A nanobody on the active-site face of an archaeal MsrA

MsrA is an enzyme that reduces oxidized methionine back to methionine. The site considered here sets a mixed chemical problem: aromatic rings, a cysteine and small nonpolar residues lie among charged groups and polar loops. A binder has to cover the greasy parts while giving the polar ones partners. The binder is a nanobody, a single antibody domain that makes contact mainly through three loops, CDR1, CDR2 and CDR3. Structures and binding outcomes alike are computed by a model, not measured, so whether any of these designs really binds is unknown.

Target, peptide methionine sulfoxide reductase MsrA: MERAVFGGGCFWCVEGAFKQLKGVHSALPGYAGGEDPSPTYESVCRGKTGHAEVVEVMFDAEEISYSTLLEVFFTVHDPTQLNRQGNDIGTQYRSAIYTTSPSQDETAREISKQMQAYWKQPIVTEIAPLSNYHEAEPYHHDYYARNPNQGYCMAVVGPKLRKVRQKHAHLYRQ

Starting nanobody: QVQLQESGGGLVQAGGSLRLSCAASGSVFGIKAMGWYRQAPGKQREFVAISLTRGTFYAGSVKGRFTISRDNAKNTVYLQMNSLEPEDTAVYYCNVFIGYRDYWGQGTQVTVSA

Predicted structure:
Amino acid sequence: MERAVFGGGCFWCVEGAFKQLKGVHSALPGYAGGEDPSPTYESVCRGKTGHAEVVEVMFDAEEISYSTLLEVFFTVHDPTQLNRQGNDIGTQYRSAIYTTSPSQDETAREISKQMQAYWKQPIVTEIAPLSNYHEAEPYHHDYYARNPNQGYCMAVVGPKLRKVRQKHAHLYRQ
Amino acid sequence: QVQLQESGGGLVQAGGSLRLSCAASGSVFGIKAMGWYRQAPGKQREFVAISLTRGTFYAGSVKGRFTISRDNAKNTVYLQMNSLEPEDTAVYYCNVFIGYRDYWGQGTQVTVSA
Repeated sequence: MERAVFGGGCFWCVEGAFKQLKGVHSALPGYAGGEDPSPTYESVCRGKTGHAEVVEVMFDAEEISYSTLLEVFFTVHDPTQLNRQGNDIGTQYRSAIYTTSPSQDETAREISKQMQAYWKQPIVTEIAPLSNYHEAEPYHHDYYARNPNQGYCMAVVGPKLRKVRQKHAHLYRQ
Repeated sequence: QVQLQESGGGLVQAGGSLRLSCAASGSVFGIKAMGWYRQAPGKQREFVAISLTRGTFYAGSVKGRFTISRDNAKNTVYLQMNSLEPEDTAVYYCNVFIGYRDYWGQGTQVTVSA
């Protein structure tokens, strides 16, 4: 199992994008990239921890490549929005790829450069080694699957996931 | 620890208008969204409208007839309901979304007569 960590705004959106991919064992909401050793949702939300909302993806590299995960990542969110994602404003919602190997770092930079062709504005995704990862509170796990008719889920999460499923249909479990 | 005070419901004839309001108080730091749901007799609660930090989103059945707005200084959300139809009859619930959790008002009855 290989480990990938992505921030792309609300971690429910990012979790939903990865959770049902063939070759993905788990997708768990978390916090990473800041200095605070004991983040909570509340402290991260106040903007003082330096952490981003992220999803930890455990995947079988023989079933799905890191490059394919990056394509899904760039589909689920707008990587050109500095310190926000749509209606979610704050450094915790920044676009980020936290790498777990030099090979991941190299691939992330290459794919990000290729993805620039799809965006008029510069991609501002942070690419850095993974640091200070913490799993988010259990309440956040699998939230969209349990609550698809919740208003934020309908307004924000659902549309993003429909876009990802349309573009990458062959990657998803039935 | 979040209190929601709803007002504005009532009885109105078809084609009429009502304005709902809902003020949030208590632990209201970091509201991500404020909105309205409704539940007609014998049906499940359904989404009506939501006001995000930027932008709004409406159920298809009310789009063009209902307008959601909010006053961030007062943590108050409004639903202007125009061109009301008997099918809009329901209990309308205020919703506040904070910390990835939903908080609900008691509901206010809206009845649209033919």

Residues are numbered sequentially along each chain. In the starting model, the binder's Phe97 and Tyr100 (CDR3) meet the target's Trp12, Lys32 (CDR1) pairs with Asp88, and CDR2 runs along Asn87, Gly151 and Ala155. Each trial is compared with the baseline, the best design so far, which at first is this one.

The first trial combines V28T and K32R in CDR1 with T53A in CDR2. Together they are predicted to leave binding about unchanged. Arg32 keeps the salt bridge to the target's Asp88 and the hydrogen bond to Tyr93, and adds one to Tyr152. Residue 28 has no steady contact either way, while Ala53 rests on Asn87, which Thr53 only grazes. Preserved charge at position 32 probably explains part of this. The baseline stays as it was.

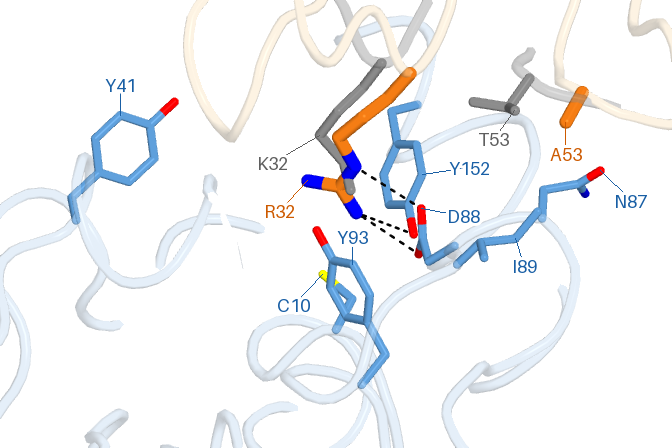
K32R and T53A near the target's Asn87, Asp88 and Tyr93, with the old side chains gray, the new ones orange and the target's residues blue. The close-ups each come from a single predicted structure, whose polar contacts are dashed; a bond that most other predictions lack is treated as absent in the text.

The next trial is G99L, in CDR3. It is predicted to improve binding by a large margin and becomes the baseline. Gly99 has no side chain and only brushes the target's Tyr41 and His140; Leu99 lies against Tyr41, Glu42 and Cys45. The binder's Phe29 also gains contact with Glu42 and Cys45, though Phe47 loses Gly151. A likely reason is that leucine adds nonpolar surface where glycine offers almost none.

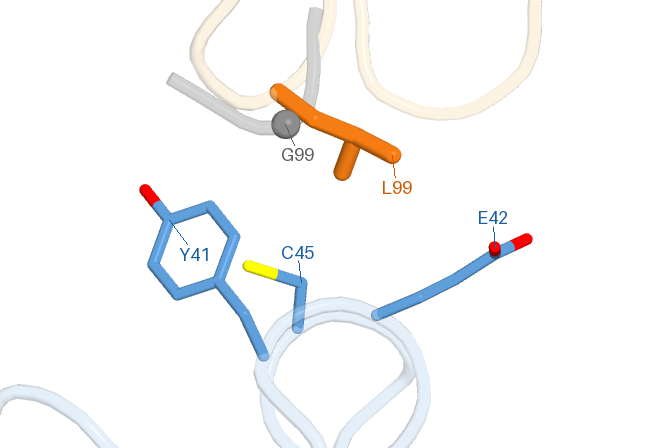
G99L beside the target's Tyr41, Glu42 and Cys45.

Y100H changes the neighboring CDR3 residue. No real change in binding is predicted, and the baseline is kept. Tyr100 touches the target's Trp12, Tyr41, Tyr139 and His140, and its backbone bonds to Tyr143. His100 keeps all of these side-chain neighbors but Tyr139, and hydrogen-bonds to Tyr41 and His140, while its backbone bonds to Tyr139 instead. Histidine is also aromatic and polar, which may be why the exchange is roughly even.

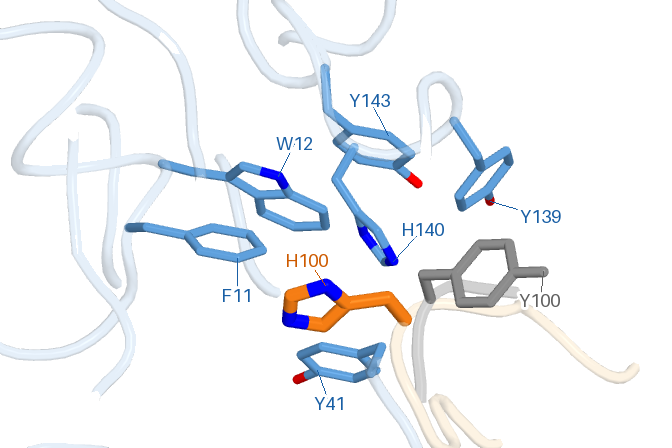
Y100H among the target's Trp12, Tyr41, Tyr139 and His140.

Another trial joins L52F in CDR2 with F97Y and D102Q in CDR3. The set is predicted to impair binding severely, so the baseline stands. Before the edits, Leu52 lies on the target's Asn87 and Val156, Phe97 on Trp12, Tyr143, Gln150 and Tyr152, and Asp102 bonds to Gln150. Afterward the model settles on no reliable placement, so the contacts cannot say which edit matters.

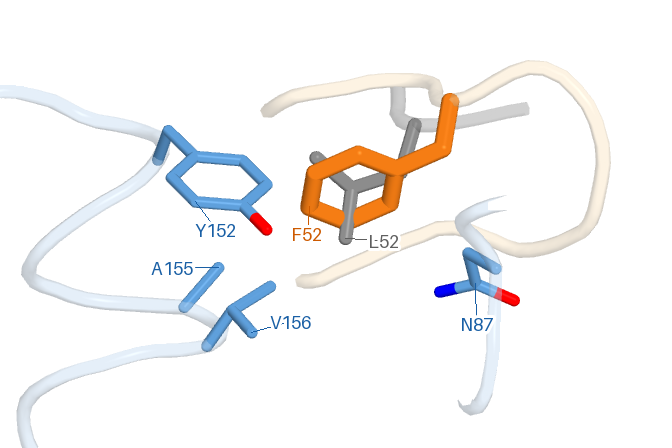
L52F near the target's Asn87, Tyr152, Ala155 and Val156.

F57L, in CDR2, is expected to hurt binding, and it is not carried forward. Phe57 rests on the target's Ala155; Leu57 merely grazes Ala155, Asn87 and Val156. Phe29 loses Glu42, Cys45 and Arg46, although Tyr37 and Phe47 gain contacts. The smaller, non-aromatic side chain probably covers this nonpolar patch less well.

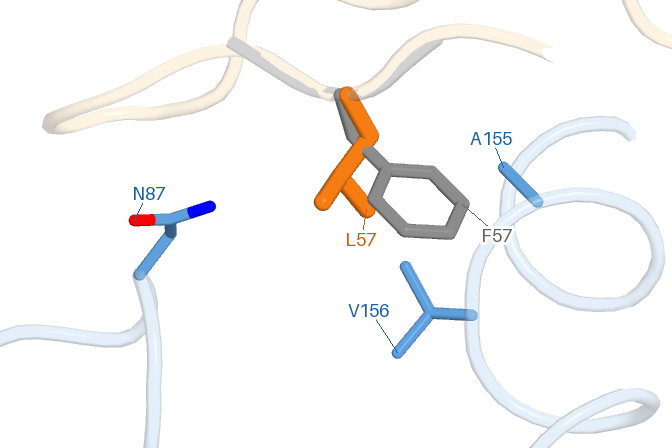
F57L near the target's Asn87, Ala155 and Val156, with the old binder laid onto the new pose.

L52K, F97P and Y100L are tried together. They are predicted to impair binding badly, and the baseline is unchanged. The edits replace a nonpolar CDR2 residue with a charged one and remove two aromatic rings from CDR3, rings that both touch the target's Trp12. Again no dependable pose emerges, and the loss cannot be divided among them.

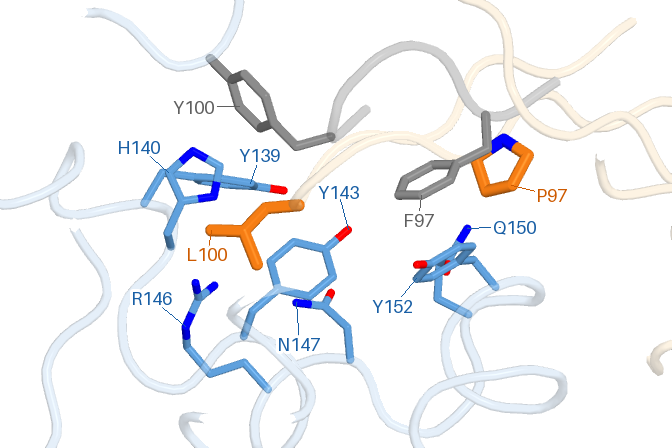
Y100L and F97P near the target's Tyr139, Tyr143, Gln150 and Tyr152, with the variant laid onto the earlier design's pose.

F97L now stands alone. A large loss of binding is predicted, and Phe97 stays in the baseline. Leu97 keeps the target's Tyr152 but gives up Trp12, Tyr143 and Gln150, and the neighboring Tyr100 loses Tyr139 and its backbone bond to Tyr143. Without the ring, leucine probably reaches less of this aromatic surface in this setting.

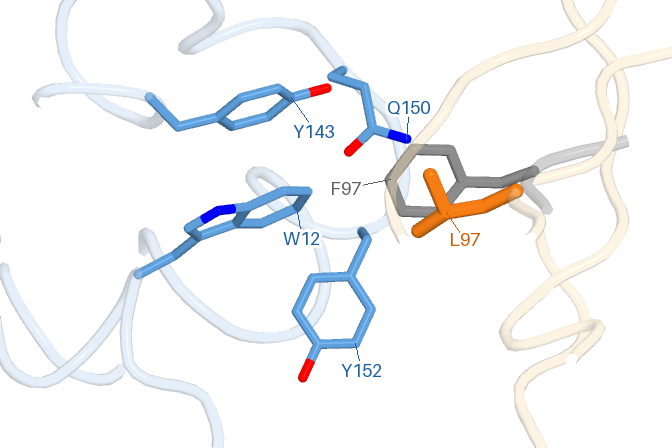
F97L beside the target's Trp12, Tyr143, Gln150 and Tyr152.

L52F is next tested by itself. It is predicted to impair binding greatly, and Leu52 is retained. Yet Phe52 touches more of the target than leucine does, adding Tyr152 and Ala155 to Asn87 and Val156. Arg54 loses Asn87 and Ile89, and Phe29 loses Glu42, but Lys32 gains a salt bridge to Asp88. The contacts do not clearly explain so large a loss; the bulkier ring may simply fit poorly.

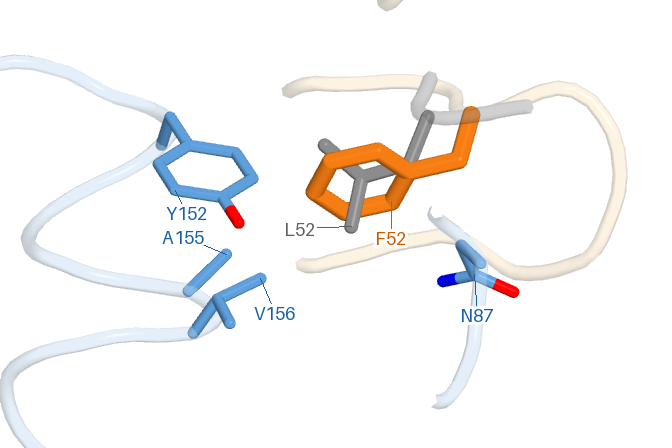
L52F against the target's Asn87, Tyr152, Ala155 and Val156.

Three CDR2 edits come together in I50M, L52V and R54N. The combination is expected to hurt binding, and the baseline remains. Met50 still rests on the target's Gly151, but Val52 keeps only Val156 and loses Asn87, which Asn54 now just grazes. Shorter side chains at 52 and 54 may weaken the hold on Asn87, though the trial does not separate them.

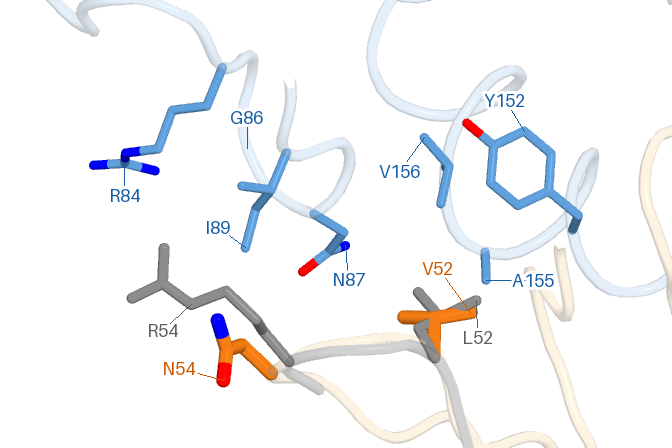
L52V and R54N near the target's Arg84, Asn87, Ile89 and Val156.

G55S adds a hydroxyl group to CDR2. It is predicted to improve binding and is carried forward. Gly55 only skims the target's Asn87, whereas Ser55 hydrogen-bonds to it through both backbone and side chain. Thr53 also gains hydrogen bonds to Asn87, while Arg54 loses its packing there and on Ile89. A small polar side chain plausibly suits a polar asparagine.

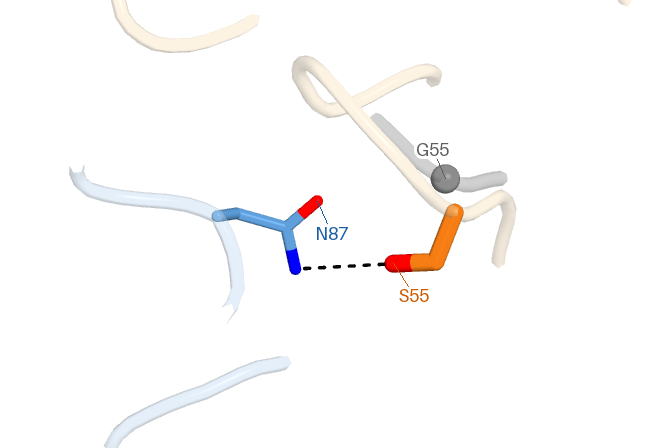
G55S beside the target's Asn87.

The following trial brings A33M in CDR1 together with F97L and Y100H in CDR3. As a set they are predicted to improve binding, and all three enter the baseline. Met33 lightly touches the target's Gly151 and Tyr152. Leu97 this time keeps Trp12, Gln150 and Tyr152, and His100 holds Trp12 and Tyr139 plus the backbone bond to Tyr143. Lys32 gains Trp12; Asp102 loses its bond to Gln150. On an earlier baseline F97L alone is costly and Y100H alone neutral, so the gain seems to depend on context, and no single edit can claim it.

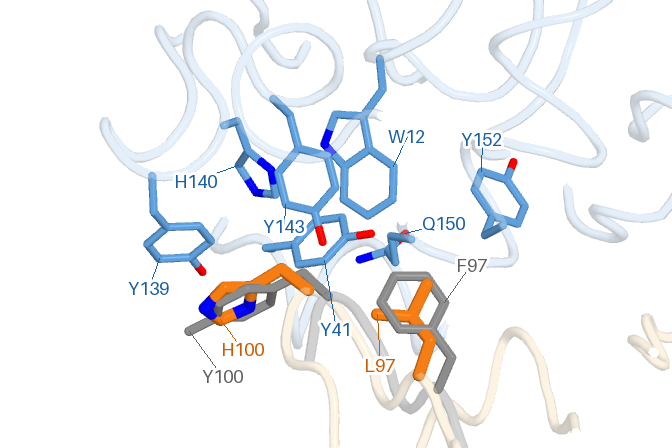
Y100H and F97L near the target's Trp12, Tyr139, Tyr143 and Tyr152.

L52F returns on this new baseline. Once more it is predicted to impair binding severely, and Leu52 stays. Leu52 now touches only the target's Asn87, while Phe52 adds Tyr152, Ala155 and Val156. More contact again accompanies a worse prediction, so the contacts leave the loss unexplained; poor accommodation of the larger ring remains a possibility.

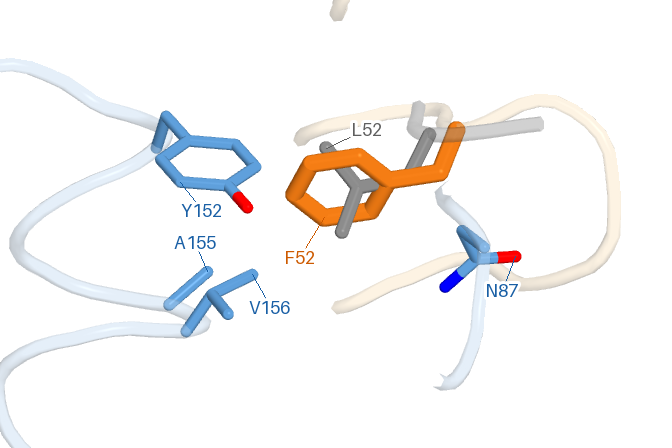
L52F on the later baseline, with the target's Asn87, Tyr152, Ala155 and Val156.

F57Y, L99N and H100Y are made together. A large loss is predicted, and none is kept. Tyr57 still meets the target's Ala155. Asn99 bonds to Glu42 but loses Cys45, and Tyr100 reaches Cys10, Phe11, Tyr41, Glu53 and His140 while keeping Trp12. Replacing nonpolar Leu99 with a polar residue may contribute, but the edits are not isolated.

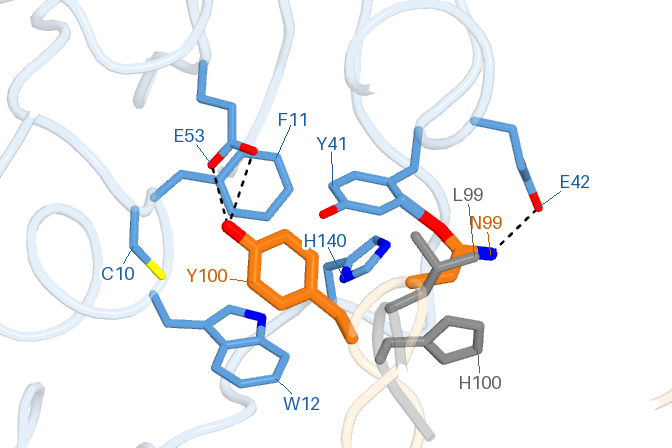
H100Y and L99N near the target's Trp12, Tyr41, Glu42 and Glu53.

R54Y removes a positive charge from CDR2. Binding is predicted to stay about the same, and Arg54 remains. Both residues bond to the target's Asn87 through their backbone and rest on Ile89; Tyr54 also lies on Asn87. The edit relieves the closeness of like charges between Arg54 and the target's Arg84, but the shared contacts may matter more.

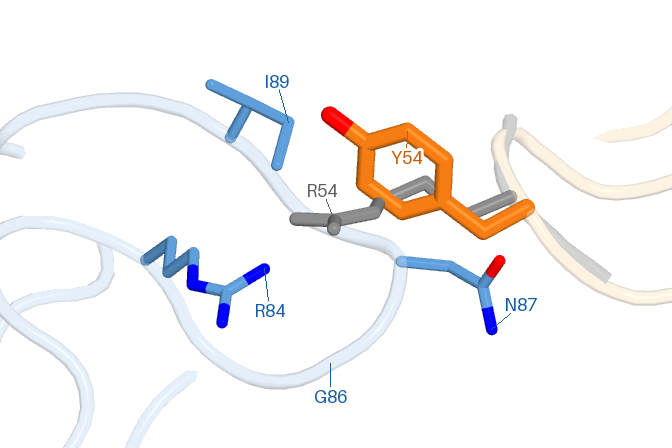
R54Y near the target's Arg84, Asn87 and Ile89.

F29L in CDR1, L52D in CDR2 and L99Y in CDR3 form the next set. They are predicted to impair binding severely, leaving the baseline in place. Phe29 lies on the target's Cys45 and Arg46, Leu52 on Asn87, and Leu99 on Tyr41, Glu42 and Cys45. The variant has no trustworthy pose, so its new contacts are unknown and the blame cannot be assigned.

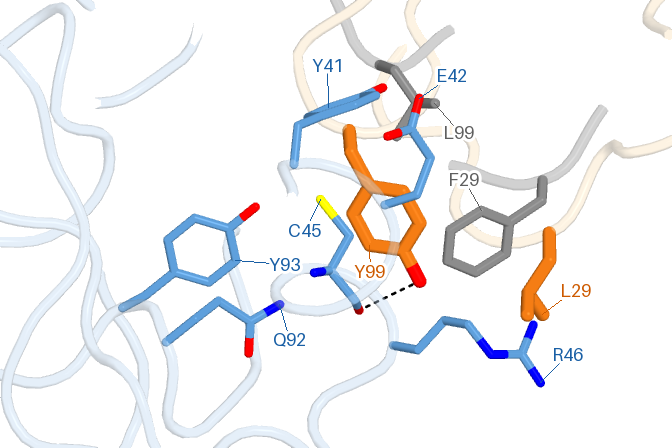
L99Y and F29L near the target's Tyr41, Glu42, Cys45 and Arg46.

I50T, S55T and F57D alter CDR2 at once. The outcome is a large predicted loss, and the baseline holds. Thr50 leaves the target's Gly151 and only grazes Ala155, while Asp57 has no steady contact. Thr55 keeps the side-chain bond to Asn87 but not the backbone one. Placing a charge where Phe57 met nonpolar Ala155 is a plausible part of the cause, not a proven one.

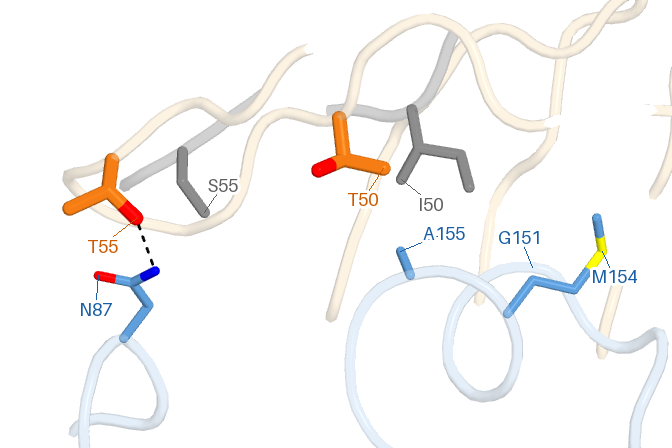
S55T and I50T near the target's Asn87, Gly151, Met154 and Ala155.

F29H, in CDR1, is expected to hurt binding and is not adopted. Phe29 rests on the target's Cys45 and Arg46; His29 keeps Arg46 alone. Histidine is aromatic but smaller and more polar, which probably suits the cysteine less.

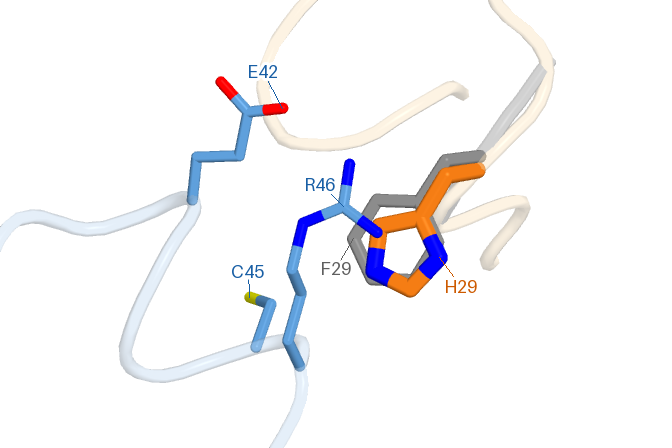
F29H beside the target's Glu42, Cys45 and Arg46.

F29P puts proline at the same position. It is predicted to impair binding by a large margin, and Phe29 is kept. Pro29 loses the target's Cys45 and only skims Arg46. Lys32 leaves Trp12, and His100 trades Tyr139 and its backbone bond to Tyr143 for Phe11, Trp12 and Tyr41. Losing the aromatic side chain probably matters here.

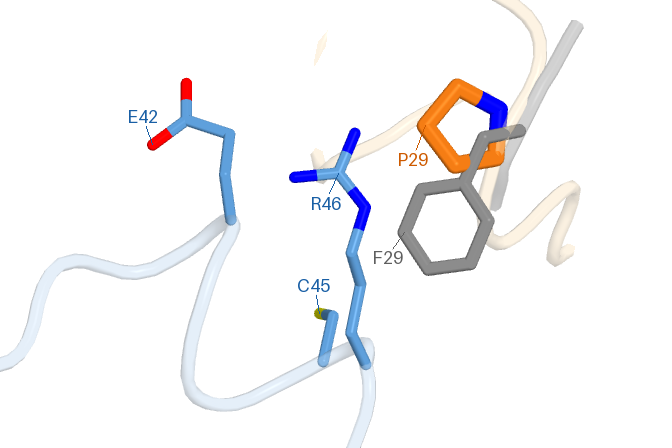
F29P beside the target's Glu42, Cys45 and Arg46.

The best design overall is therefore the baseline set by the trial of A33M, F97L and Y100H, which also carries G99L and G55S. Its binding is predicted to be far better than that of the starting nanobody.

Final nanobody: QVQLQESGGGLVQAGGSLRLSCAASGSVFGIKMMGWYRQAPGKQREFVAISLTRSTFYAGSVKGRFTISRDNAKNTVYLQMNSLEPEDTAVYYCNVLILHRDYWGQGTQVTVSA

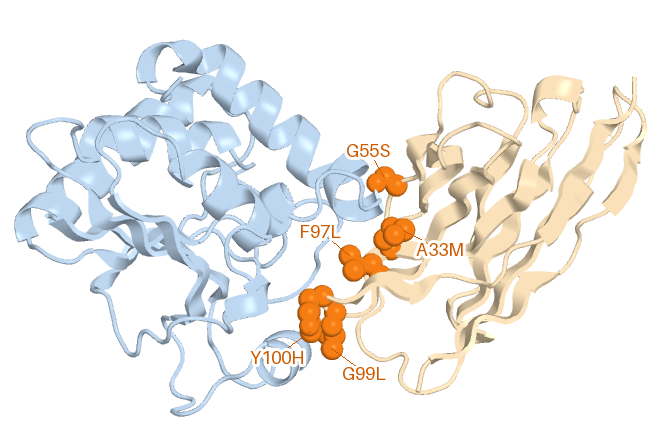
The whole final complex, with the target pale blue, the binder pale orange and the side chains that differ from the start shown as orange spheres.

What this target wants, as far as the predictions go, is a nonpolar core with polar support. They favor leucine at 99, against the target's Tyr41, Glu42 and Cys45, and phenylalanine at 29, beside Cys45 and Arg46; histidine and proline there are both predicted to be worse. In CDR2 they favor leucine at 52, phenylalanine at 57 over Ala155, and serine at 55 to bond with Asn87. Phenylalanine at 52 is best avoided, even though it appears to touch more. Polar or charged replacements at 52, 57 and 99 appear only in losing combinations, so caution there is reasonable but unproven. Position 54 accepts arginine or tyrosine about equally. A positive charge at 32 suits Asp88, and arginine seems tolerated there, though only a combined trial tests it. Positions 97 and 100 are best considered together with 33: leucine at 97 is predicted to be costly in one setting and part of a gain in another. The broader lesson is that added contact alone does not ensure a better prediction, and that an edit should be judged in the design that will carry it.